The starting design is a 113-residue nanobody that settles into no reliable position on its target, a 4'-phosphopantetheinyl transferase domain-containing protein from Cyanophyceae. Every structure described here, and every gain, loss or lack of change, is estimated by computation rather than measured.

Target sequence: MIVLEHEQITGVKGIGIDITSILKIARLIDRCDCLRQRPLGDRETLNSLFTANEIDYCQSTSNPYQFYALCFATKEAVGKALGTGLAGIDWNEIEANITHEKLTIHLHGKARIQAKKCGVQDWSATWWHWDNHIFVHVLAH

Starting nanobody: QVQLQESGGGLVQPGGSLRLSCAASGTIHSLVLLGWYRQAPGKERELVASIFNNGNAKYAESVEGRFTISRDNVKNTLYLQMNSLKPEDTAMYYCRDFYHDSWGQGTQVTVSS

Predicted starting complex, target first:
């Protein structure tokens, strides 16, 4: 685990890094309808992991699995930056938003409450794609 | 690695109930989707029920209304409450972590005929 508790020194409240395989995410998503196994799953099942906005965005691209992996990696990285992983937080409470190639982070529900407890006011995020993997780096301010 | 260990199987009469448990250990900080599978002798392993970490659950048609899947995210334990058991429910029951593609060793459920 690389979550660093250095907020008292730099003003950064947390750091999270995640590397996610696009292929593993594709298999997970295809099995979200565990009883039928369809490409990209059904929307209700996907909404257990992803927000409606994330699903809409991913489905609008030519590379939906890549962007599902980006959303997944973002949620993991945020959990690491908060220092709790995703304990007590639902996955669809951490929303990745990709606008003009910029990754931004929106927190809802219990995730937003946890971030407030940690003194987090804002998020910075970067991402890139390499060799069937998505890399995400987030800073909690 | 995630390690999974099932328990709670046994012999039960038709109409009876059992509760299966699956304890997860190892690198378990993100158990996103868990499920129960079963395999009867001479048949393929089949999905019985699945559950996301937020509690959203899905069931095979053959068990809907009779089985309830649940999980305790503090104890990292998955459960299957099986009611109104029938001889066709006789099988080895397996716990699965979908993201890491990890399986338990199984627990036998036998419903007397």
């Amino acid at each position: 685990m690389i979550v660093l508790e250095h907020e008292q020194i730099t003003g950064v409240k947390g750091i999270g890094i995640d590397i996610t395989s696009i292929l593993k995410i594709a298999r997970l998503i295809d099995r979200c309808d565990c009883l039928r196994q369809r490409p990209l799953g059904d929307r209700e099942t996907l909404n257990s992991l992803f927000t409606a906005n994330e699903i809409d965005y991913c489905q609008s691209t030519s590379n939906p699995y890549q962007f599902y992996a980006l959303c997944f990696a973002t949620k993991e990285a945020v959990g690491k930056a908060l220092g709790t992983g995703l304990a007590g937080i639902d996955w669809n409470e951490i929303e990745a938003n990709i606008t003009h190639e910029k990754l931004t982070i929106h927190l809802h529900g219990k995730a937003r409450i946890q971030a407030k407890k940690c003194g987090v006011q804002d998020w910075s995020a970067t991402w890139w794609h390499w060799d069937n993997h998505i890399f995400v780096h987030v800073l909690a301010h | 690695q995630v390690q999974l260990q099932e328990s709670g199987g046994g012999l039960v009469q038709p109409g009876g109930s059992l509760r299966l448990s699956c304890a997860a250990s190892g690198t378990i900080h993100s158990l996103v989707l868990l499920g129960w599978y079963r395999q009867a002798p001479g048949k393929e392993r089949e999905l019985v029920a699945s559950i996301f970490n937020n509690g959203n659950a899905k069931y095979a048609e053959s068990v809907e209304g009779r089985f309830t899947i649940s999980r305790d995210n503090v104890k990292n334990t998955l459960y299957l409450q099986m009611n109104s058991l029938k001889p066709e429910d006789t099988a080895m029951y397996y716990c699965r972590d979908f993201y890491h593609d990890s399986w338990g060793q199984g627990t036998q459920v036998t419903v007397s005929s």

Residues are numbered sequentially along each chain, not by an antibody scheme. Substitutions are always in the binder, whose three binding loops are CDR1, CDR2 and CDR3.

## Mutant 1: Phe52Leu, Arg96Glu, Phe98Pro

Phe52Leu shrinks a CDR2 side chain, while in CDR3 Arg96Glu reverses a charge and Phe98Pro stiffens the backbone. Without a dependable starting pose, the old residues have no contacts to assign.

The mutant outperforms the start in silico and becomes the running best. Leu52 rests on target Thr45 and Leu49, and Glu96 forms a salt bridge with target Arg31. Pro98 lies against that same arginine and makes a backbone hydrogen bond to target Arg27. An acid plausibly suits this basic patch better than arginine does, although the three effects cannot be separated.

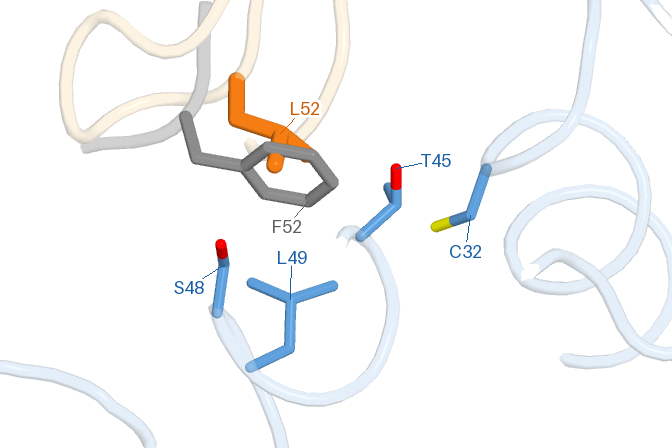
Phe52Leu, with the old side chain in gray, the new one in orange, and target Cys32, Thr45, Ser48 and Leu49 in blue. Each close-up shows one of several predicted models, with close polar atoms joined by dashes; the text goes by what most predictions agree on, which may be fewer bonds.

## Mutant 2: Asn53Tyr

Asn53Tyr replaces a CDR2 residue that only grazes target Leu49 and Trp91.

Predicted affinity increases, and the substitution is kept. Tyr53 contacts target Ser48, Leu49, Asp90 and Trp91, and hydrogen-bonds to the backbones of Ser48 and Trp91. Elsewhere, binder Ser30 reaches target Trp91 and binder Asp101 pairs with target Arg27. Tyrosine probably fills underused space, offering both a nonpolar ring and hydrogen bonding.

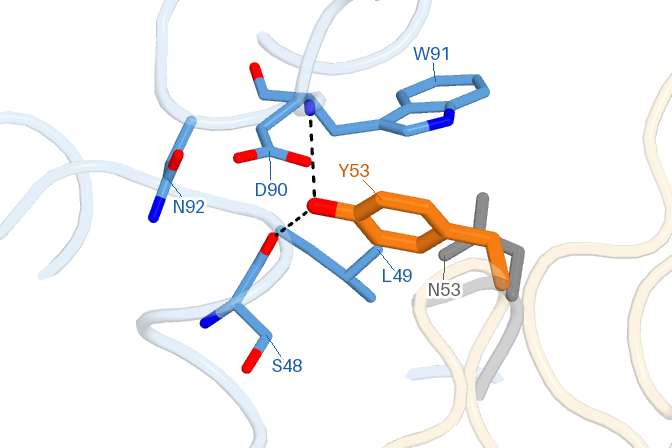
Asn53Tyr beside target Ser48, Leu49, Asp90 and Trp91.

## Mutant 3: Lys58Trp

Lys58Trp removes a CDR2 lysine that touches target Leu35 and forms a salt bridge with target Asp42, but also lies near the like charge of target Arg36.

The substitution is predicted to be tolerated without benefit, so Lys58 stays. Tryptophan lies against target Leu35, Arg38 and Gly41, while binder Asn56 hydrogen-bonds to target Asp42. New contacts and relief from repulsion may roughly offset the lost salt bridge.

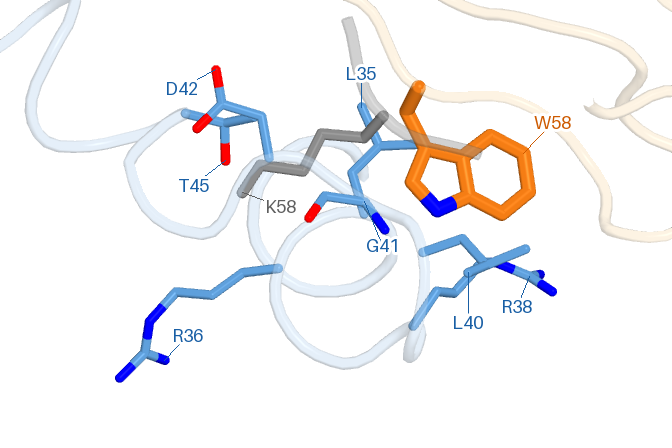
Lys58Trp with target Leu35, Arg36, Arg38, Gly41 and Asp42.

## Mutant 4: Ser30Pro, Leu52Trp, Tyr53Arg

Ser30Pro alters a CDR1 residue that hydrogen-bonds to target Glu76 and touches target Trp91. Leu52Trp and Tyr53Arg replace the pair covering target Thr45, Ser48, Leu49, Asp90 and Trp91.

The combination is predicted to be severely damaging and is discarded. No reliable pose remains. Crowding at position 52, loss of the tyrosine ring and a constrained CDR1 could each contribute.

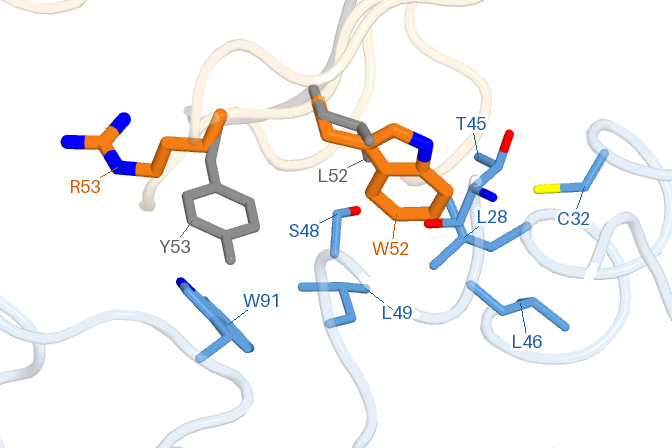
Leu52Trp and Tyr53Arg near target Thr45, Ser48, Leu49 and Trp91.

## Mutant 5: Val32Ile, Asn56Lys, Asp101Asn

Val32Ile enlarges a CDR1 residue set against target Leu49, Phe72 and Trp91. Asn56Lys changes one that brushes target Ser48, and Asp101Asn neutralizes the salt-bridge partner of target Arg27.

Together they are predicted to strengthen binding, and all three are carried forward. Ile32 meets target Leu28, Leu49 and Phe72, and Asn101 still touches target Arg27. Lys56 forms a salt bridge with target Glu44 and hydrogen-bonds to its backbone. This new charge pair is an attractive explanation, but it is not tested alone.

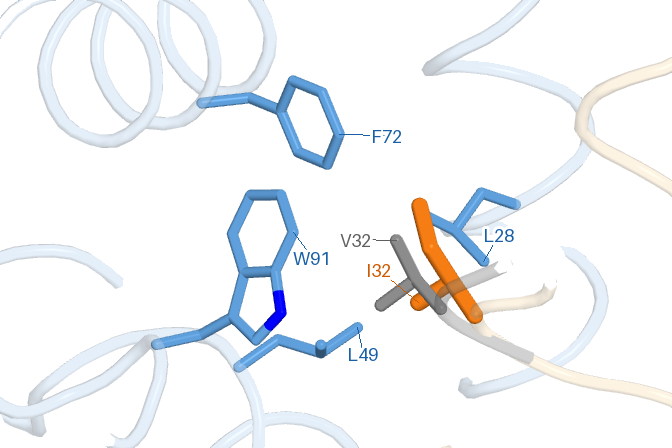
Val32Ile among target Leu28, Leu49, Phe72 and Trp91.

## Mutant 6: Asn101Asp

Asn101Asp restores the acid at a position that leans on target Arg27.

Predicted affinity is essentially unchanged, and the running best keeps Asn101. The aspartate touches target Arg27 without recovering the salt bridge. Negative charge here seems to matter little, which suggests that the preceding gain arises at position 32, position 56 or both.

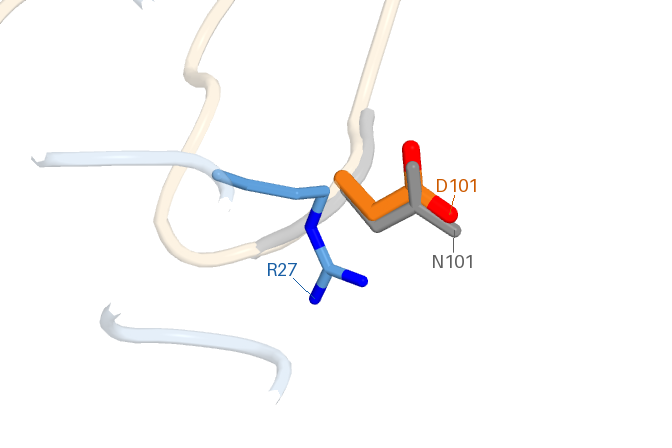
Asn101Asp next to target Arg27.

## Mutant 7: Ile32Val, Tyr99Leu, Asn101Asp

Ile32Val trims the residue touching target Leu28, Leu49 and Phe72, and Asn101Asp again places an acid by target Arg27. Tyr99Leu replaces a CDR3 residue that contacts target Lys24, Ile25 and Phe72 and makes a backbone hydrogen bond to target Arg27.

In silico the mutant performs about as well as the running best, and it is not adopted. Val32 adds target Trp91, Leu99 retains target Lys24 and Phe72, and Asp101 regains its salt bridge. Smaller nonpolar side chains appear adequate here, though gains and losses could be cancelling.

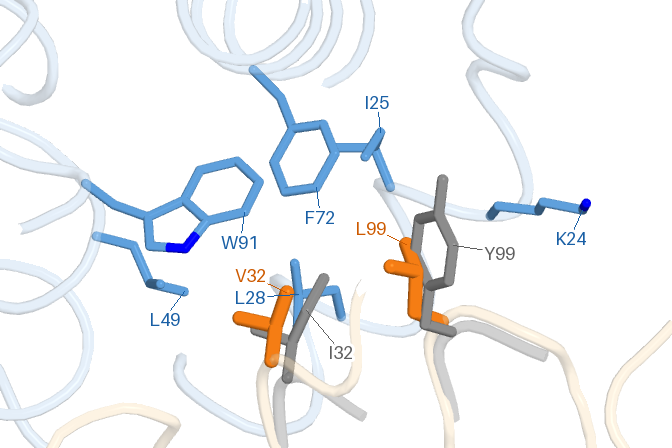
Ile32Val and Tyr99Leu with target Lys24, Ile25, Leu28, Leu49, Phe72 and Trp91.

## Mutant 8: Leu33Ile

Leu33Ile moves the branch point of a CDR1 side chain lying on target Leu28 and Arg31.

The change is predicted to weaken binding, so Leu33 remains. Isoleucine has the same partners, but binder His29 loses its hydrogen bond to target Glu76. The local contacts do not explain the decline; branching nearer the backbone may disturb the loop.

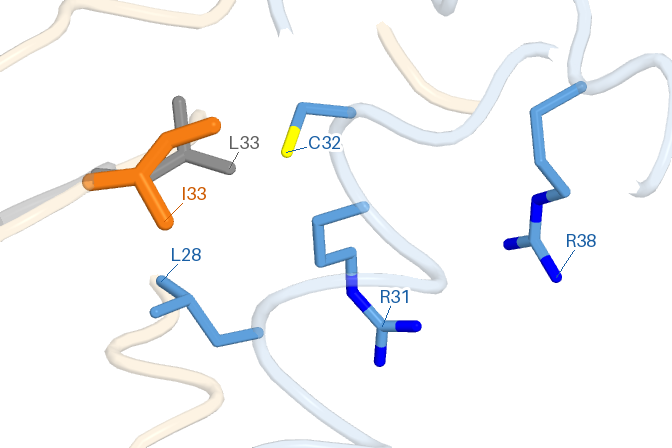
Leu33Ile beside target Leu28, Arg31, Cys32 and Arg38.

## Mutant 9: Tyr59Gly, Tyr99His, Asn101Arg

Tyr59Gly deletes a CDR2 ring that scarcely reaches target Leu40. Tyr99His changes the residue against target Lys24, Ile25 and Phe72, and Asn101Arg the one against target Arg27.

Predicted affinity decreases sharply, and none is retained. Gly59 makes no lasting contact, His99 keeps only target Phe72, and Arg101 puts positive charge beside target Arg27. The bond between binder His29 and target Glu76 also disappears. Repulsion, reduced packing and a looser backbone are all possible causes.

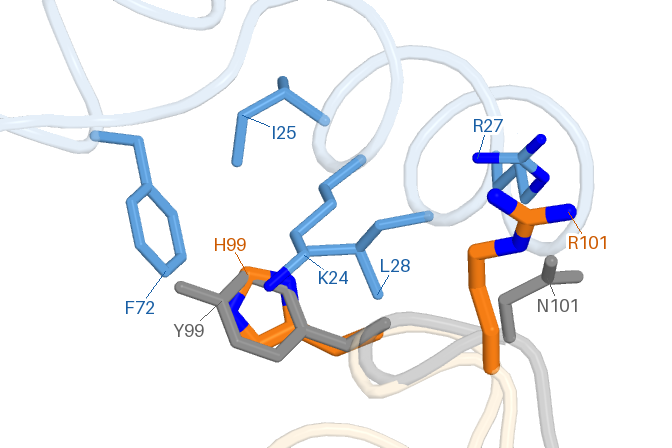
Tyr99His and Asn101Arg near target Lys24, Ile25, Arg27 and Phe72.

## Mutant 10: Asn54Tyr

Asn54Tyr puts a large ring at a CDR2 position that has only glancing contact with target Ser48.

The mutant underperforms by a wide margin in silico and is dropped. Tyr54 makes no more contact than asparagine does, and the nanobody shifts. Neighboring Tyr53 loses its hydrogen bond to target Ser48 and its contact with target Leu49, while binder His29 parts from target Glu76. The added bulk seems to displace a useful neighbor.

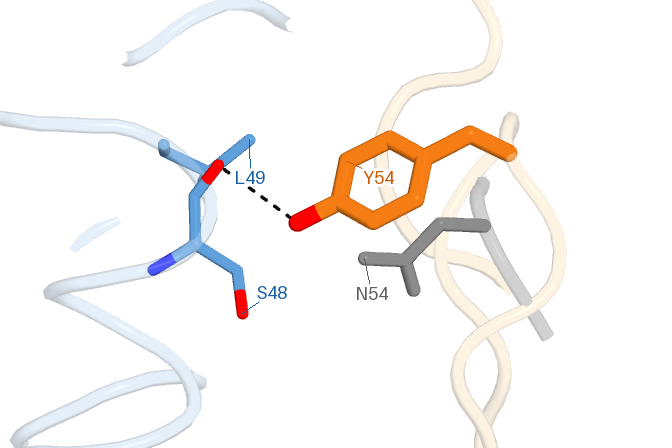
Asn54Tyr with target Ser48 and Leu49.

## Mutant 11: His29Ser, Ile32Val, Tyr99Leu

His29Ser removes the CDR1 histidine that hydrogen-bonds to target Glu76. Ile32Val shortens the residue on target Leu28, Leu49 and Phe72, and Tyr99Leu the one on target Lys24, Ile25 and Phe72.

This set is predicted to be advantageous and becomes the running best. Ser29 has no persistent partner, Val32 adds target Trp91, and Leu99 sits against target Lys24, Leu28 and Phe72. In CDR2, Tyr53 gains contact with target Asp90 and Asn54 hydrogen-bonds to target Ser48. Smaller side chains may let the loops seat better. Comparison with mutant 7 points toward His29Ser, but the two also differ at position 101, so the attribution is tentative.

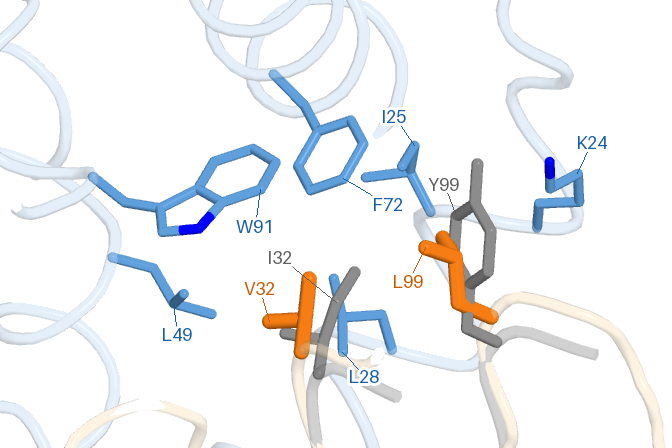
Tyr99Leu and Ile32Val among target Lys24, Leu28, Leu49, Phe72 and Trp91.

## Mutant 12: Leu52Ile, Tyr53Gly, Leu99Phe

Leu52Ile reshapes the residue on target Thr45 and Leu49, and Tyr53Gly removes the side chain spanning target Ser48, Leu49, Asp90 and Trp91. Leu99Phe enlarges the residue on target Lys24, Leu28 and Phe72.

Binding is predicted to weaken greatly, and the running best stands. The mutant has no well-defined placement. Losing the tyrosine is a likely cause, given mutant 2, but the other substitutions may share responsibility.

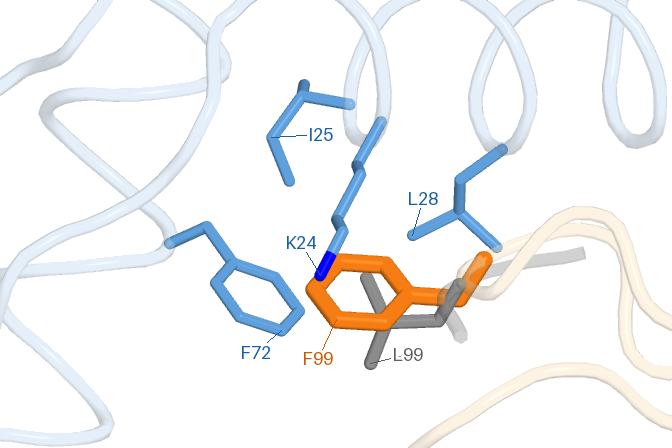
Leu99Phe beside target Lys24, Ile25, Leu28 and Phe72.

## Mutant 13: Val32Ile, Leu33Arg, Tyr53Ala

Val32Ile adds bulk against target Leu28, Leu49, Phe72 and Trp91. Leu33Arg introduces charge where leucine meets target Leu28 and Arg31, and Tyr53Ala truncates the residue linking target Ser48 and Trp91.

A steep decrease in predicted affinity follows, and the mutant is set aside. No trustworthy pose emerges. Since isoleucine is accommodated at position 32 in mutant 5, suspicion falls on the missing ring and on an arginine placed near target Arg31.

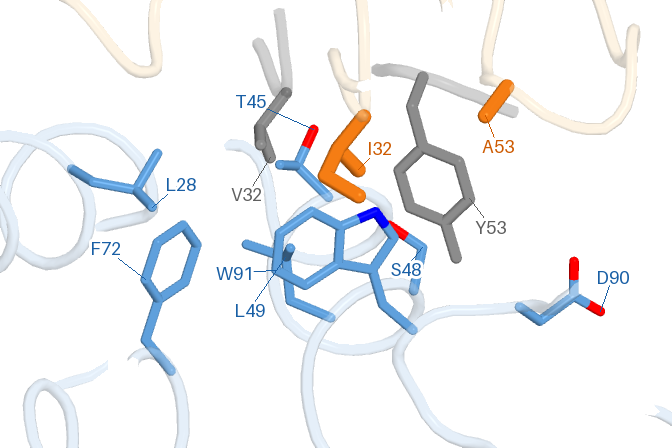
Val32Ile and Tyr53Ala with target Leu28, Ser48, Leu49, Phe72, Asp90 and Trp91.

## Mutant 14: Ser29His, Tyr53Trp, Leu99Arg

Ser29His restores histidine at a position with no stable contact. Tyr53Trp swaps the residue hydrogen-bonded to the backbones of target Ser48 and Trp91, and Leu99Arg replaces the leucine on target Lys24, Leu28 and Phe72.

In silico this mutant underperforms the running best and is not kept. Trp53 covers target Leu49, Asp90 and Trp91 but makes neither hydrogen bond. Arg99 touches target Ile25 and Phe72 and forms a salt bridge with target Glu76, which His29 merely skims. Binder Asn54 and Pro98 lose their hydrogen bonds, while Asn101 gains one to target Arg27. The new interactions apparently fail to repay those lost.

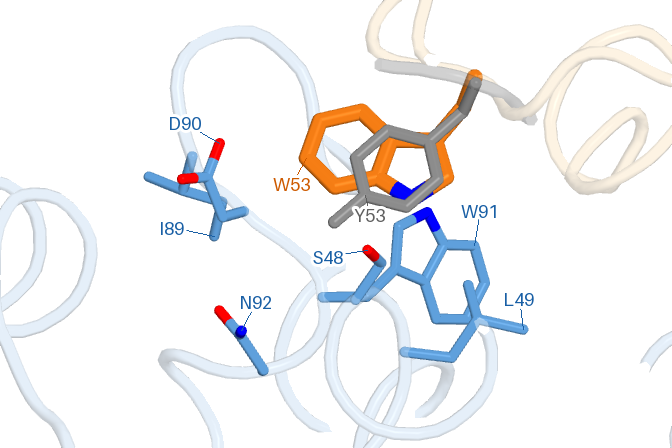
Tyr53Trp near target Ser48, Leu49, Asp90 and Trp91.

## Mutant 15: Asn54Arg

Asn54Arg lengthens and charges the residue that now hydrogen-bonds to target Ser48.

The substitution is predicted to be highly damaging, and Asn54 stays. Arg54 forms a salt bridge with target Asp90 and hydrogen-bonds to the backbone of target Ile89. However, Leu52 leaves target Thr45, and Tyr53 loses packing against target Ser48 and Asp90. As with tyrosine at this position, a large side chain seems to cost its neighbors more than it contributes.

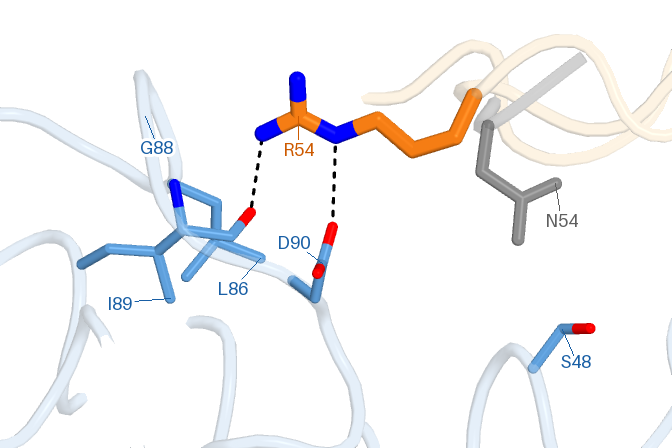
Asn54Arg with target Ser48, Ile89 and Asp90.

## The resulting design

Mutant 11 is the best overall. It far outperforms the start in silico, and its interface is predicted with confidence. It carries His29Ser, Phe52Leu, Asn53Tyr, Asn56Lys, Arg96Glu, Phe98Pro, Tyr99Leu and Asp101Asn, with position 32 back at valine.

Final nanobody: QVQLQESGGGLVQPGGSLRLSCAASGTISSLVLLGWYRQAPGKERELVASILYNGKAKYAESVEGRFTISRDNVKNTLYLQMNSLKPEDTAMYYCEDPLHNSWGQGTQVTVSS

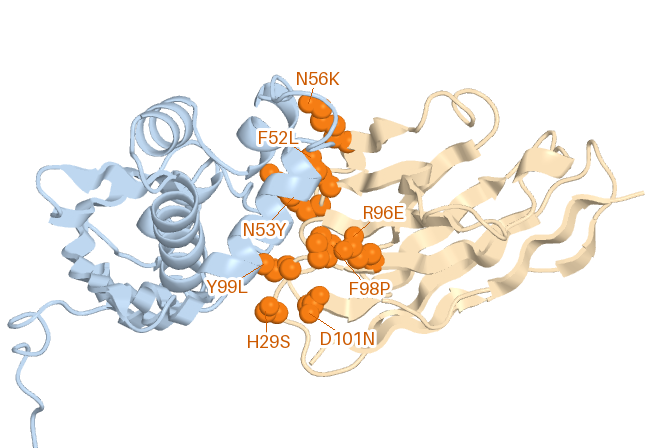
The final complex, with the target in pale blue, the binder in pale orange and the side chains that differ from the start as orange spheres.

The predictions favor a nonpolar center of modestly sized aliphatic side chains: binder Val32, Leu33, Leu52 and Leu99 together cover target Leu28, Leu49, Phe72 and Trp91. Beside them, Tyr53 has the clearest individual support, combining ring packing with hydrogen bonds to the target backbone. A small polar residue at position 54 appears to preserve that arrangement.

Around this center, the favored design matches charges: binder Glu96 with target Arg31, Lys56 with target Glu44, and Lys58 with target Asp42, although tryptophan is tolerated at 58. Binder Pro98 and framework Tyr37 add hydrogen bonds to target Arg27 and Arg31, respectively, and position 101 accepts asparagine or aspartate.

The predictions disfavor bulky residues at 54, even one that makes a salt bridge, and isoleucine at 33. On the less direct evidence of combined substitutions, they also disfavor replacing Tyr53 or placing positive charge beside target Arg27 and Arg31.